User: The target is the LPS-assembly lipoprotein LptE from Burkholderiales: MRAHFPSFARACAALLLTTTLATTLTACGFHLRGSDGAYNMPFSSIYLAFPDTSPLGNELKRNLRAGDKVVIAPKPEGAQARFEVLSEARNKAILSLNNLGRVREYLLSYTLVFQVRDATGNLLLGPTEITLRRNLAFSEEALLAKEGEEALLYRDMQSDLVQQIMRRLAALKAQ

The starting nanobody is: EVQLVESGGGLVQAGGSLRLSCVASGIDIDDPTMAWYRQPPGNERDWVATIGETSTYLADSVKGRFTVSRDNAKNTLYLQMNSLEPEDTATYYCWDAFGAIWGQGTLVTVSS

Where do they meet?

Advisor: With each chain numbered sequentially, the binder's CDR1 and CDR2 lie along a target strand at T128 and E129, reaching V113 and R133 nearby. Binder framework residues Y37 and W47, with W95 of CDR3, cover the target's L123 to P127 loop. All structures and binding outcomes here are predictions from modelled interfaces, not measurements.

User: The first trial is P32->L + T33->V + T54->A. P32 has no steady contact, T33 rests on target T128, and both threonines hydrogen-bond to target E129. Would this improve on the starting design, our template?

Advisor: No, a large predicted setback, with no reliable pose. Valine and alanine lack threonine's hydroxyl, so lost bonding to E129 is a plausible cause.

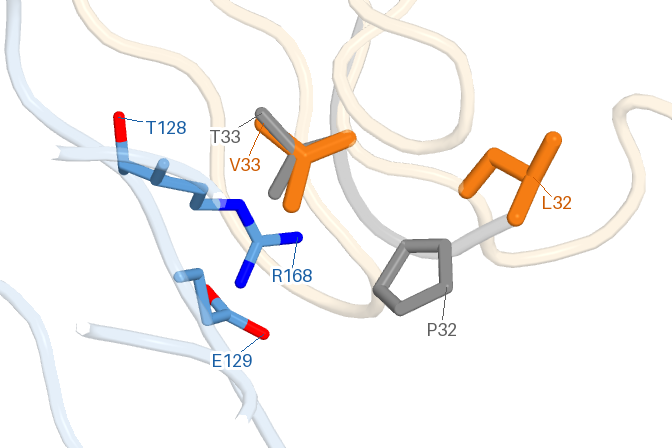
T33->V and P32->L overlaid on the template's pose near target T128, E129 and R168, with old side chains gray, new ones orange and target residues blue. These views use one predicted model apiece and draw its polar contacts as dashes; the text counts only contacts that most of the models share.

User: In T50->D + Y57->W + F98->I, T50 bonds to the target's P127 backbone, Y57 lies on V113 and P127 and bonds to E129, and F98 touches Q164. Is the variant at least as good as the template?

Advisor: No, it is predicted to fall far short and finds no convincing placement. Aspartate cannot donate a hydrogen bond as threonine does, and tryptophan may fit poorly, but the swaps cannot be separated.

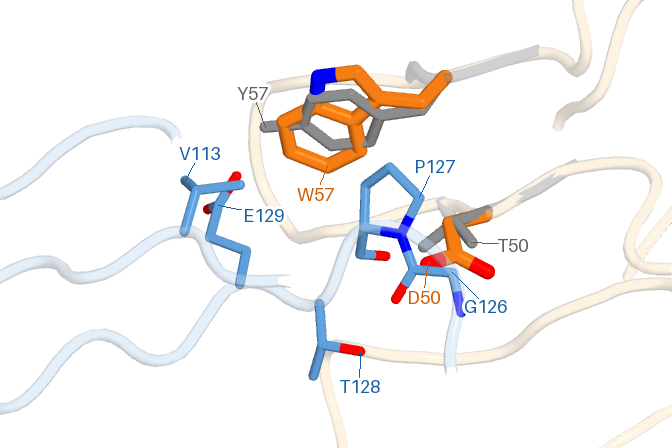
Y57->W and T50->D overlaid near target V113, P127 and E129.

User: T54->V + Y57->T + F98->I changes residues that touch target E129, V113, P127 and Q164. Is binding preserved, improved or reduced?

Advisor: Greatly reduced, in the prediction. V54 and I98 hold no steady contact, and T57 only grazes V113 and E129. The binder shifts, and its T33, Y37 and T50 lose their bonds to the target backbone, suggesting that CDR2 helps position the whole interface.

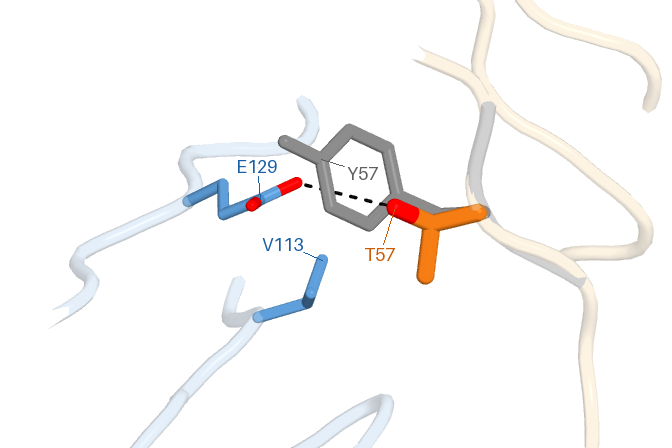
Y57->T near target V113 and E129, with the old binder overlaid on the new pose.

User: Is T33->R + E53->R + F98->L an upgrade? T33 meets target T128 and E129, E53 forms a salt bridge with R133 while sitting near E129, and F98 touches Q164.

Advisor: No, a large predicted downgrade, with no dependable pose. R53 would face the like-charged R133, and R33 may be too long to sit against the strand.

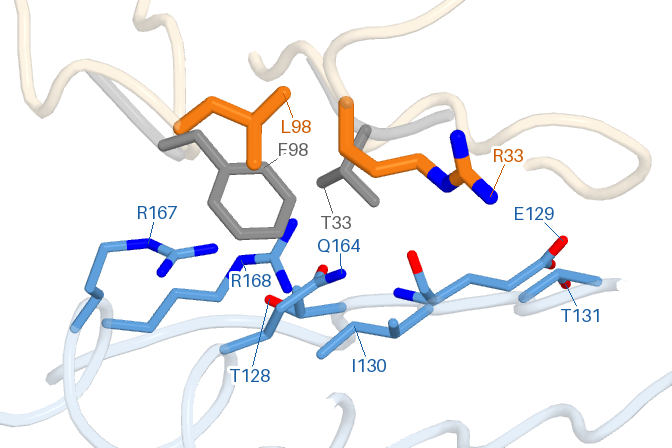
T33->R and F98->L overlaid near target T128, E129, Q164 and R168.

User: Take G52->S + E53->D + Y57->F. G52 brushes target E129, E53 and Y57 bond to it, and they also meet R133 and the V113/P127 patch, respectively. Would this beat the template?

Advisor: No, the prediction is a setback. S52 gains a bond to E129, D53 keeps the salt bridge and F57 keeps the packing. However, positions 53 and 57 stop bonding to E129, which may outweigh the gain.

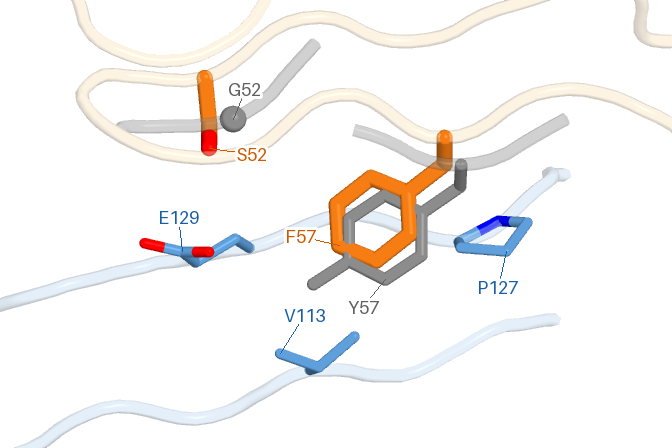
Y57->F and G52->S near target V113, P127 and E129.

User: Does T33->K + T50->W + S55->R match the template? T33 and T50 bond to the target backbone at E129 and P127, and S55 skims E129.

Advisor: No, it is expected to fall far short, and its placement is uncertain. Larger side chains probably keep the binder from approaching that backbone.

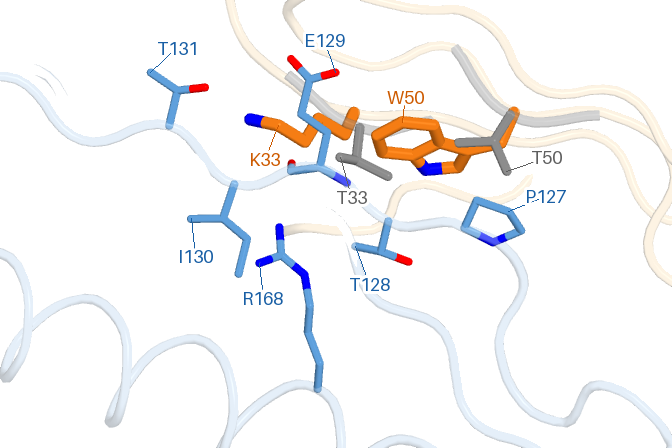
T50->W and T33->K overlaid near target P127, T128 and E129.

User: What happens to binding with T56->I + F98->D? T56 has no steady contact, and F98 rests on target Q164.

Advisor: Predicted binding improves, and this becomes the template. D98 forms a salt bridge with R168 on a target helix, while I56 stays uninvolved. Binder S55 gains bonds to E129, and Y57 reaches L86. The charge pairing is the likeliest reason, though I56 could help indirectly.

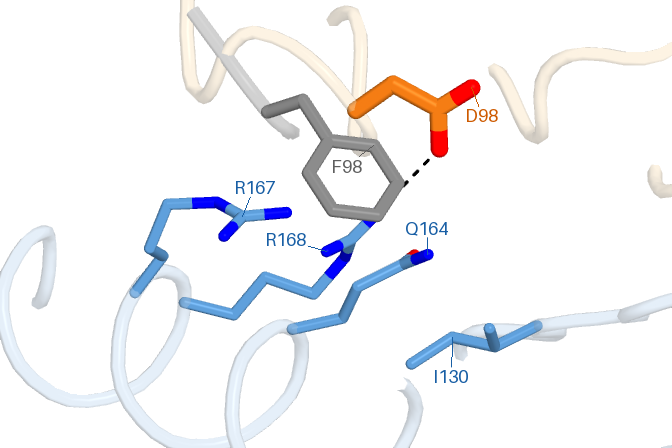
F98->D near target Q164, R167 and R168.

User: Is T33->N + A97->I + A100->D an upgrade? T33 meets target T128 and E129, A97's backbone bonds to R168, and A100 grazes A171.

Advisor: Yes, a predicted upgrade, and the new template. N33 keeps the bond to E129's backbone and packs against T128 and E129. I97 meets L125, and D100 rests on A171. Binder Y37 gains a bond to L124's backbone, while T50 lets go of P127. Added hydrophobic packing on the loop may contribute.

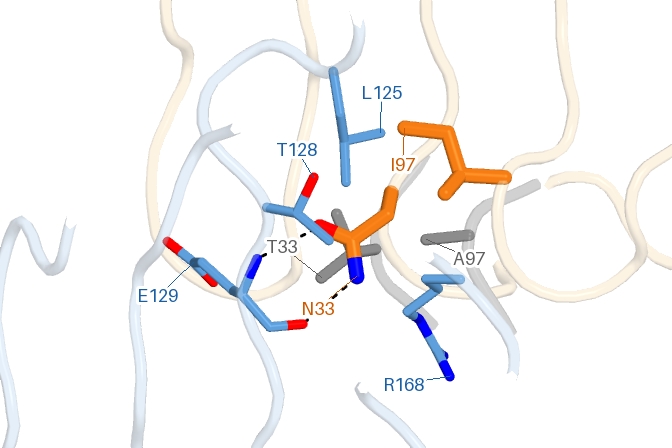
T33->N and A97->I near target L125, T128, E129 and R168.

User: In N33->T + T54->I + D98->N, N33 and T54 bond to target E129, and D98 pairs with R168. Would this improve on the template?

Advisor: No, a modelled setback. T33 still bonds to E129's backbone, but I54 and N98 make only glancing contacts. The pose shifts and I97 leaves L125. Losing the hydroxyl at 54 and the charge at 98 probably both matter.

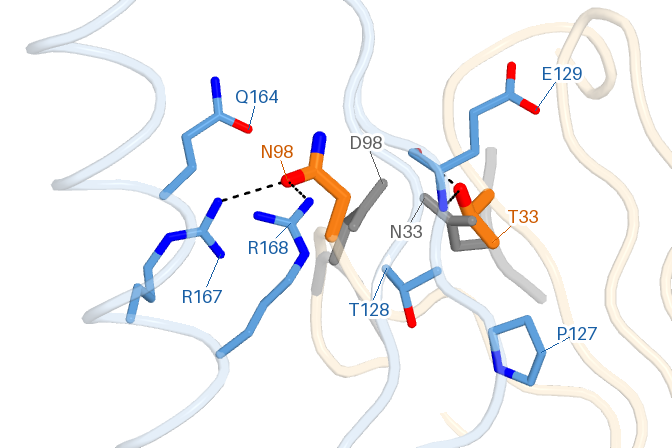
N33->T and D98->N near target T128, E129 and R168.

User: Does T54->R + Y57->K + W95->M hold the template's level? T54 and Y57 bond to target E129, Y57 covers V113 and P127, and W95 lies on L125.

Advisor: No, it is predicted to fall far below, without a credible pose. Positive charges near E129 apparently cannot make up for the lost hydroxyls and aromatic surfaces.

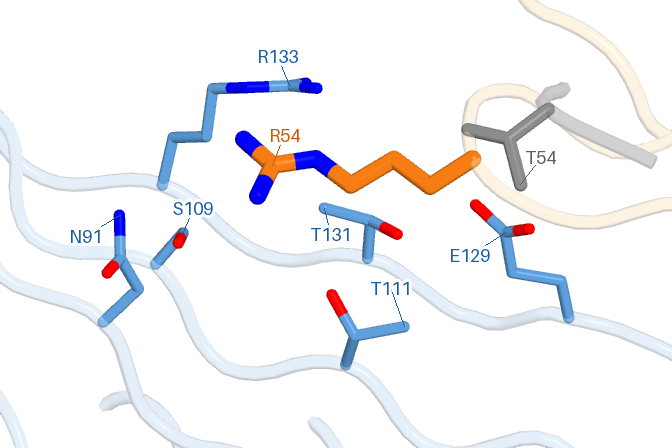
T54->R near target E129, T131 and R133.

User: How does binding respond to N33->S + Y57->A + D98->R? N33 meets target T128 and E129, Y57 spans V113, P127 and E129, and D98 pairs with R168.

Advisor: It drops sharply in the prediction, and no clear pose emerges. Alanine removes the ring's packing, and R98 would likely repel R168.

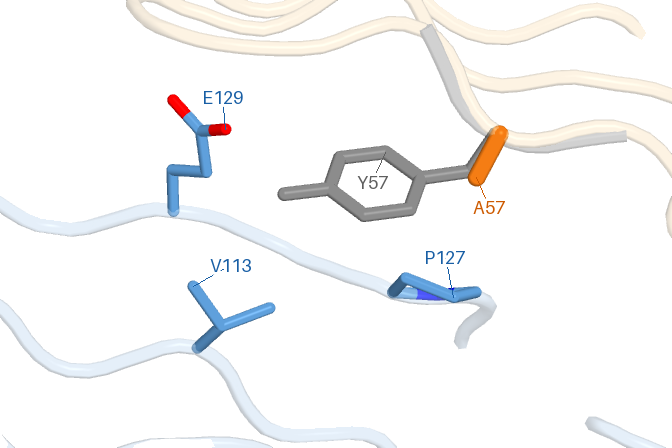
Y57->A overlaid near target V113, P127 and E129.

User: Is N33->Y + G52->K + Y57->Q an upgrade? N33 and Y57 bond to target E129 and pack beside it, and G52 brushes it.

Advisor: No, a steep predicted downgrade, with no trustworthy pose. Tyrosine and lysine may crowd the strand, while glutamine gives up the ring at 57.

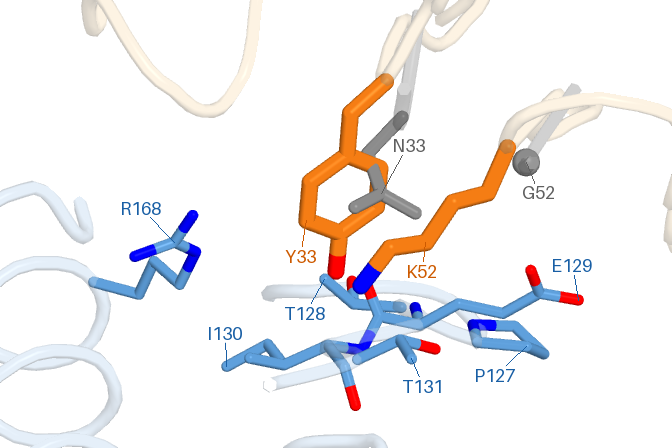
N33->Y and G52->K overlaid near target P127, T128 and E129.

User: Would N33->Y + G52->K + S55->T beat the template? N33 and G52 face target E129 as before, and S55's backbone bonds to it.

Advisor: No, a large predicted setback, again without a reliable pose. Y57 is intact and the swap at 55 is mild, which points to bulk at 33, 52 or both.

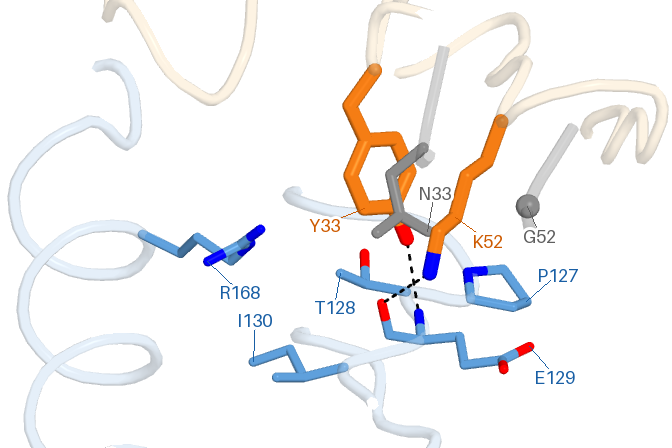
N33->Y and G52->K near target T128, E129 and R168.

User: In P32->D + M34->L + G99->N, none of the old residues steadily touches the target. Is the variant at least as good as the template?

Advisor: Yes, it is predicted to surpass it and becomes the template. The new residues make no steady contact either, though binder S55 regains a further bond to E129. The contacts do not really explain the gain, which might come from loop shape.

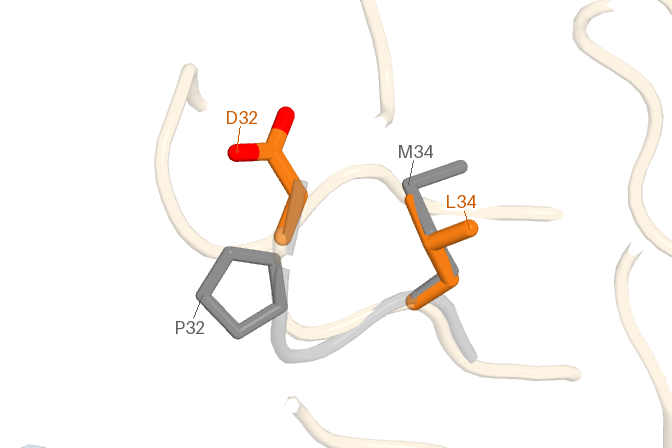
P32->D and M34->L, with no target residue close enough to show.

User: Is binding preserved, improved or reduced by T54->N + S55->Y + I97->W? T54 and S55 bond to target E129, and I97 packs against L125.

Advisor: Greatly reduced, by prediction. N54 only grazes R133, Y55 lies on T128 and E129 and bonds to the latter's backbone, and W97 rests on R168 instead of L125. Binder N33 loses its hold on the strand, so the larger residues seem to disturb the fit.

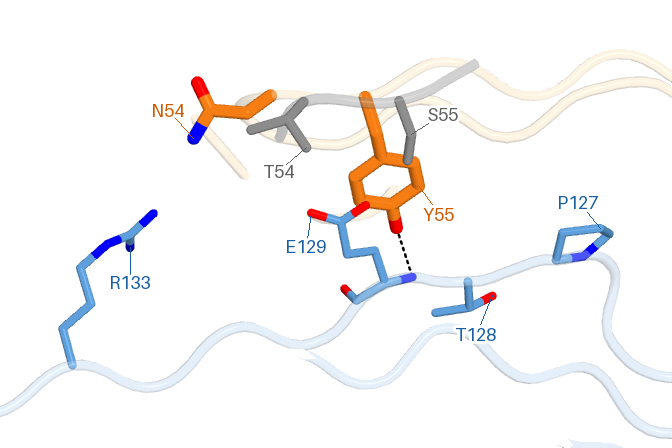
S55->Y and T54->N near target T128, E129 and R133.

User: Is G52->S + T54->P + D98->S an upgrade? G52 brushes target E129, T54 bonds to it, and D98 pairs with R168.

Advisor: No, a predicted downgrade. S52 packs against E129, P54 loses contact, and S98 keeps only a hydrogen bond to R168. Binder E53 also loses its salt bridge to R133. Proline has neither a backbone NH nor a hydroxyl, so it probably weakens the grip on E129.

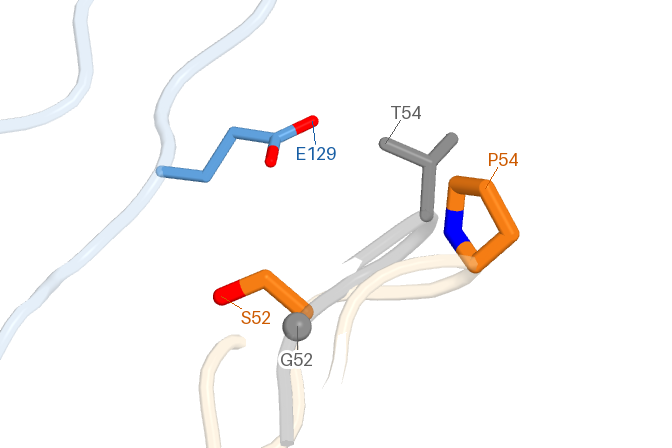
G52->S and T54->P near target E129.

User: Would S55->A + I97->Y improve on the template? S55 bonds to target E129, and I97 touches L125.

Advisor: No, a predicted setback. Y97 packs against L125 and T128 and bonds to G126's backbone, but A55 merely skims E129. The serine's bonds may be worth more than the added contacts, or tyrosine may fit less well.

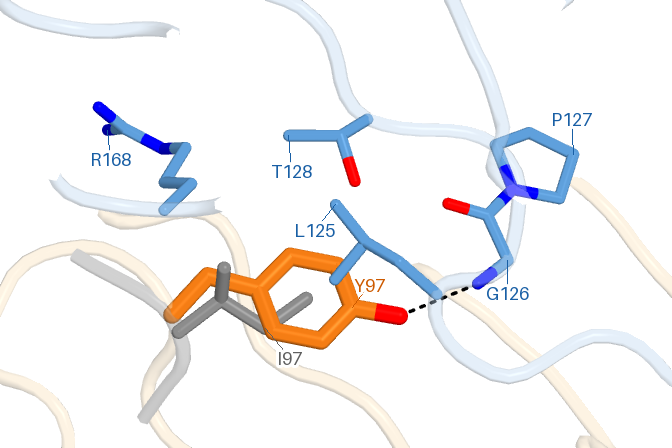
I97->Y near target L125, G126 and T128.

User: Which design comes out best?

Advisor: The template carrying P32->D + T33->N + M34->L + T56->I + A97->I + F98->D + G99->N + A100->D. It has a confidently modelled interface and is predicted to bind far better than the start.

Its sequence is: EVQLVESGGGLVQAGGSLRLSCVASGIDIDDDNLAWYRQPPGNERDWVATIGETSIYLADSVKGRFTVSRDNAKNTLYLQMNSLEPEDTATYYCWDIDNDIWGQGTLVTVSS

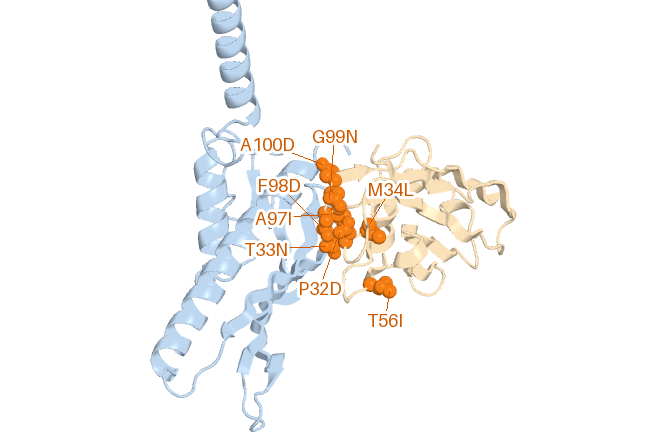
The whole complex, with the target pale blue, the binder pale orange and side chains that differ from the start as orange spheres.

User: What does this target want from a binder?

Advisor: The predictions favor compact hydrogen-bonding residues around target E129: asparagine or threonine at binder position 33, threonine at 54 and serine at 55, with glycine at 52. They favor acidic residues facing the target's arginines, E53 at R133 and D98 at R168. Packing comes from binder Y57 on V113 and P127, W47 on L123 and P127, and W95 and I97 on L125, while Y37 bonds to the loop's backbone.

They disfavor bulk at 33, 50 and 52, positive charge at 53 or 98, and replacing T54 or Y57. Every trial combines swaps, so each preference for a single position remains an inference.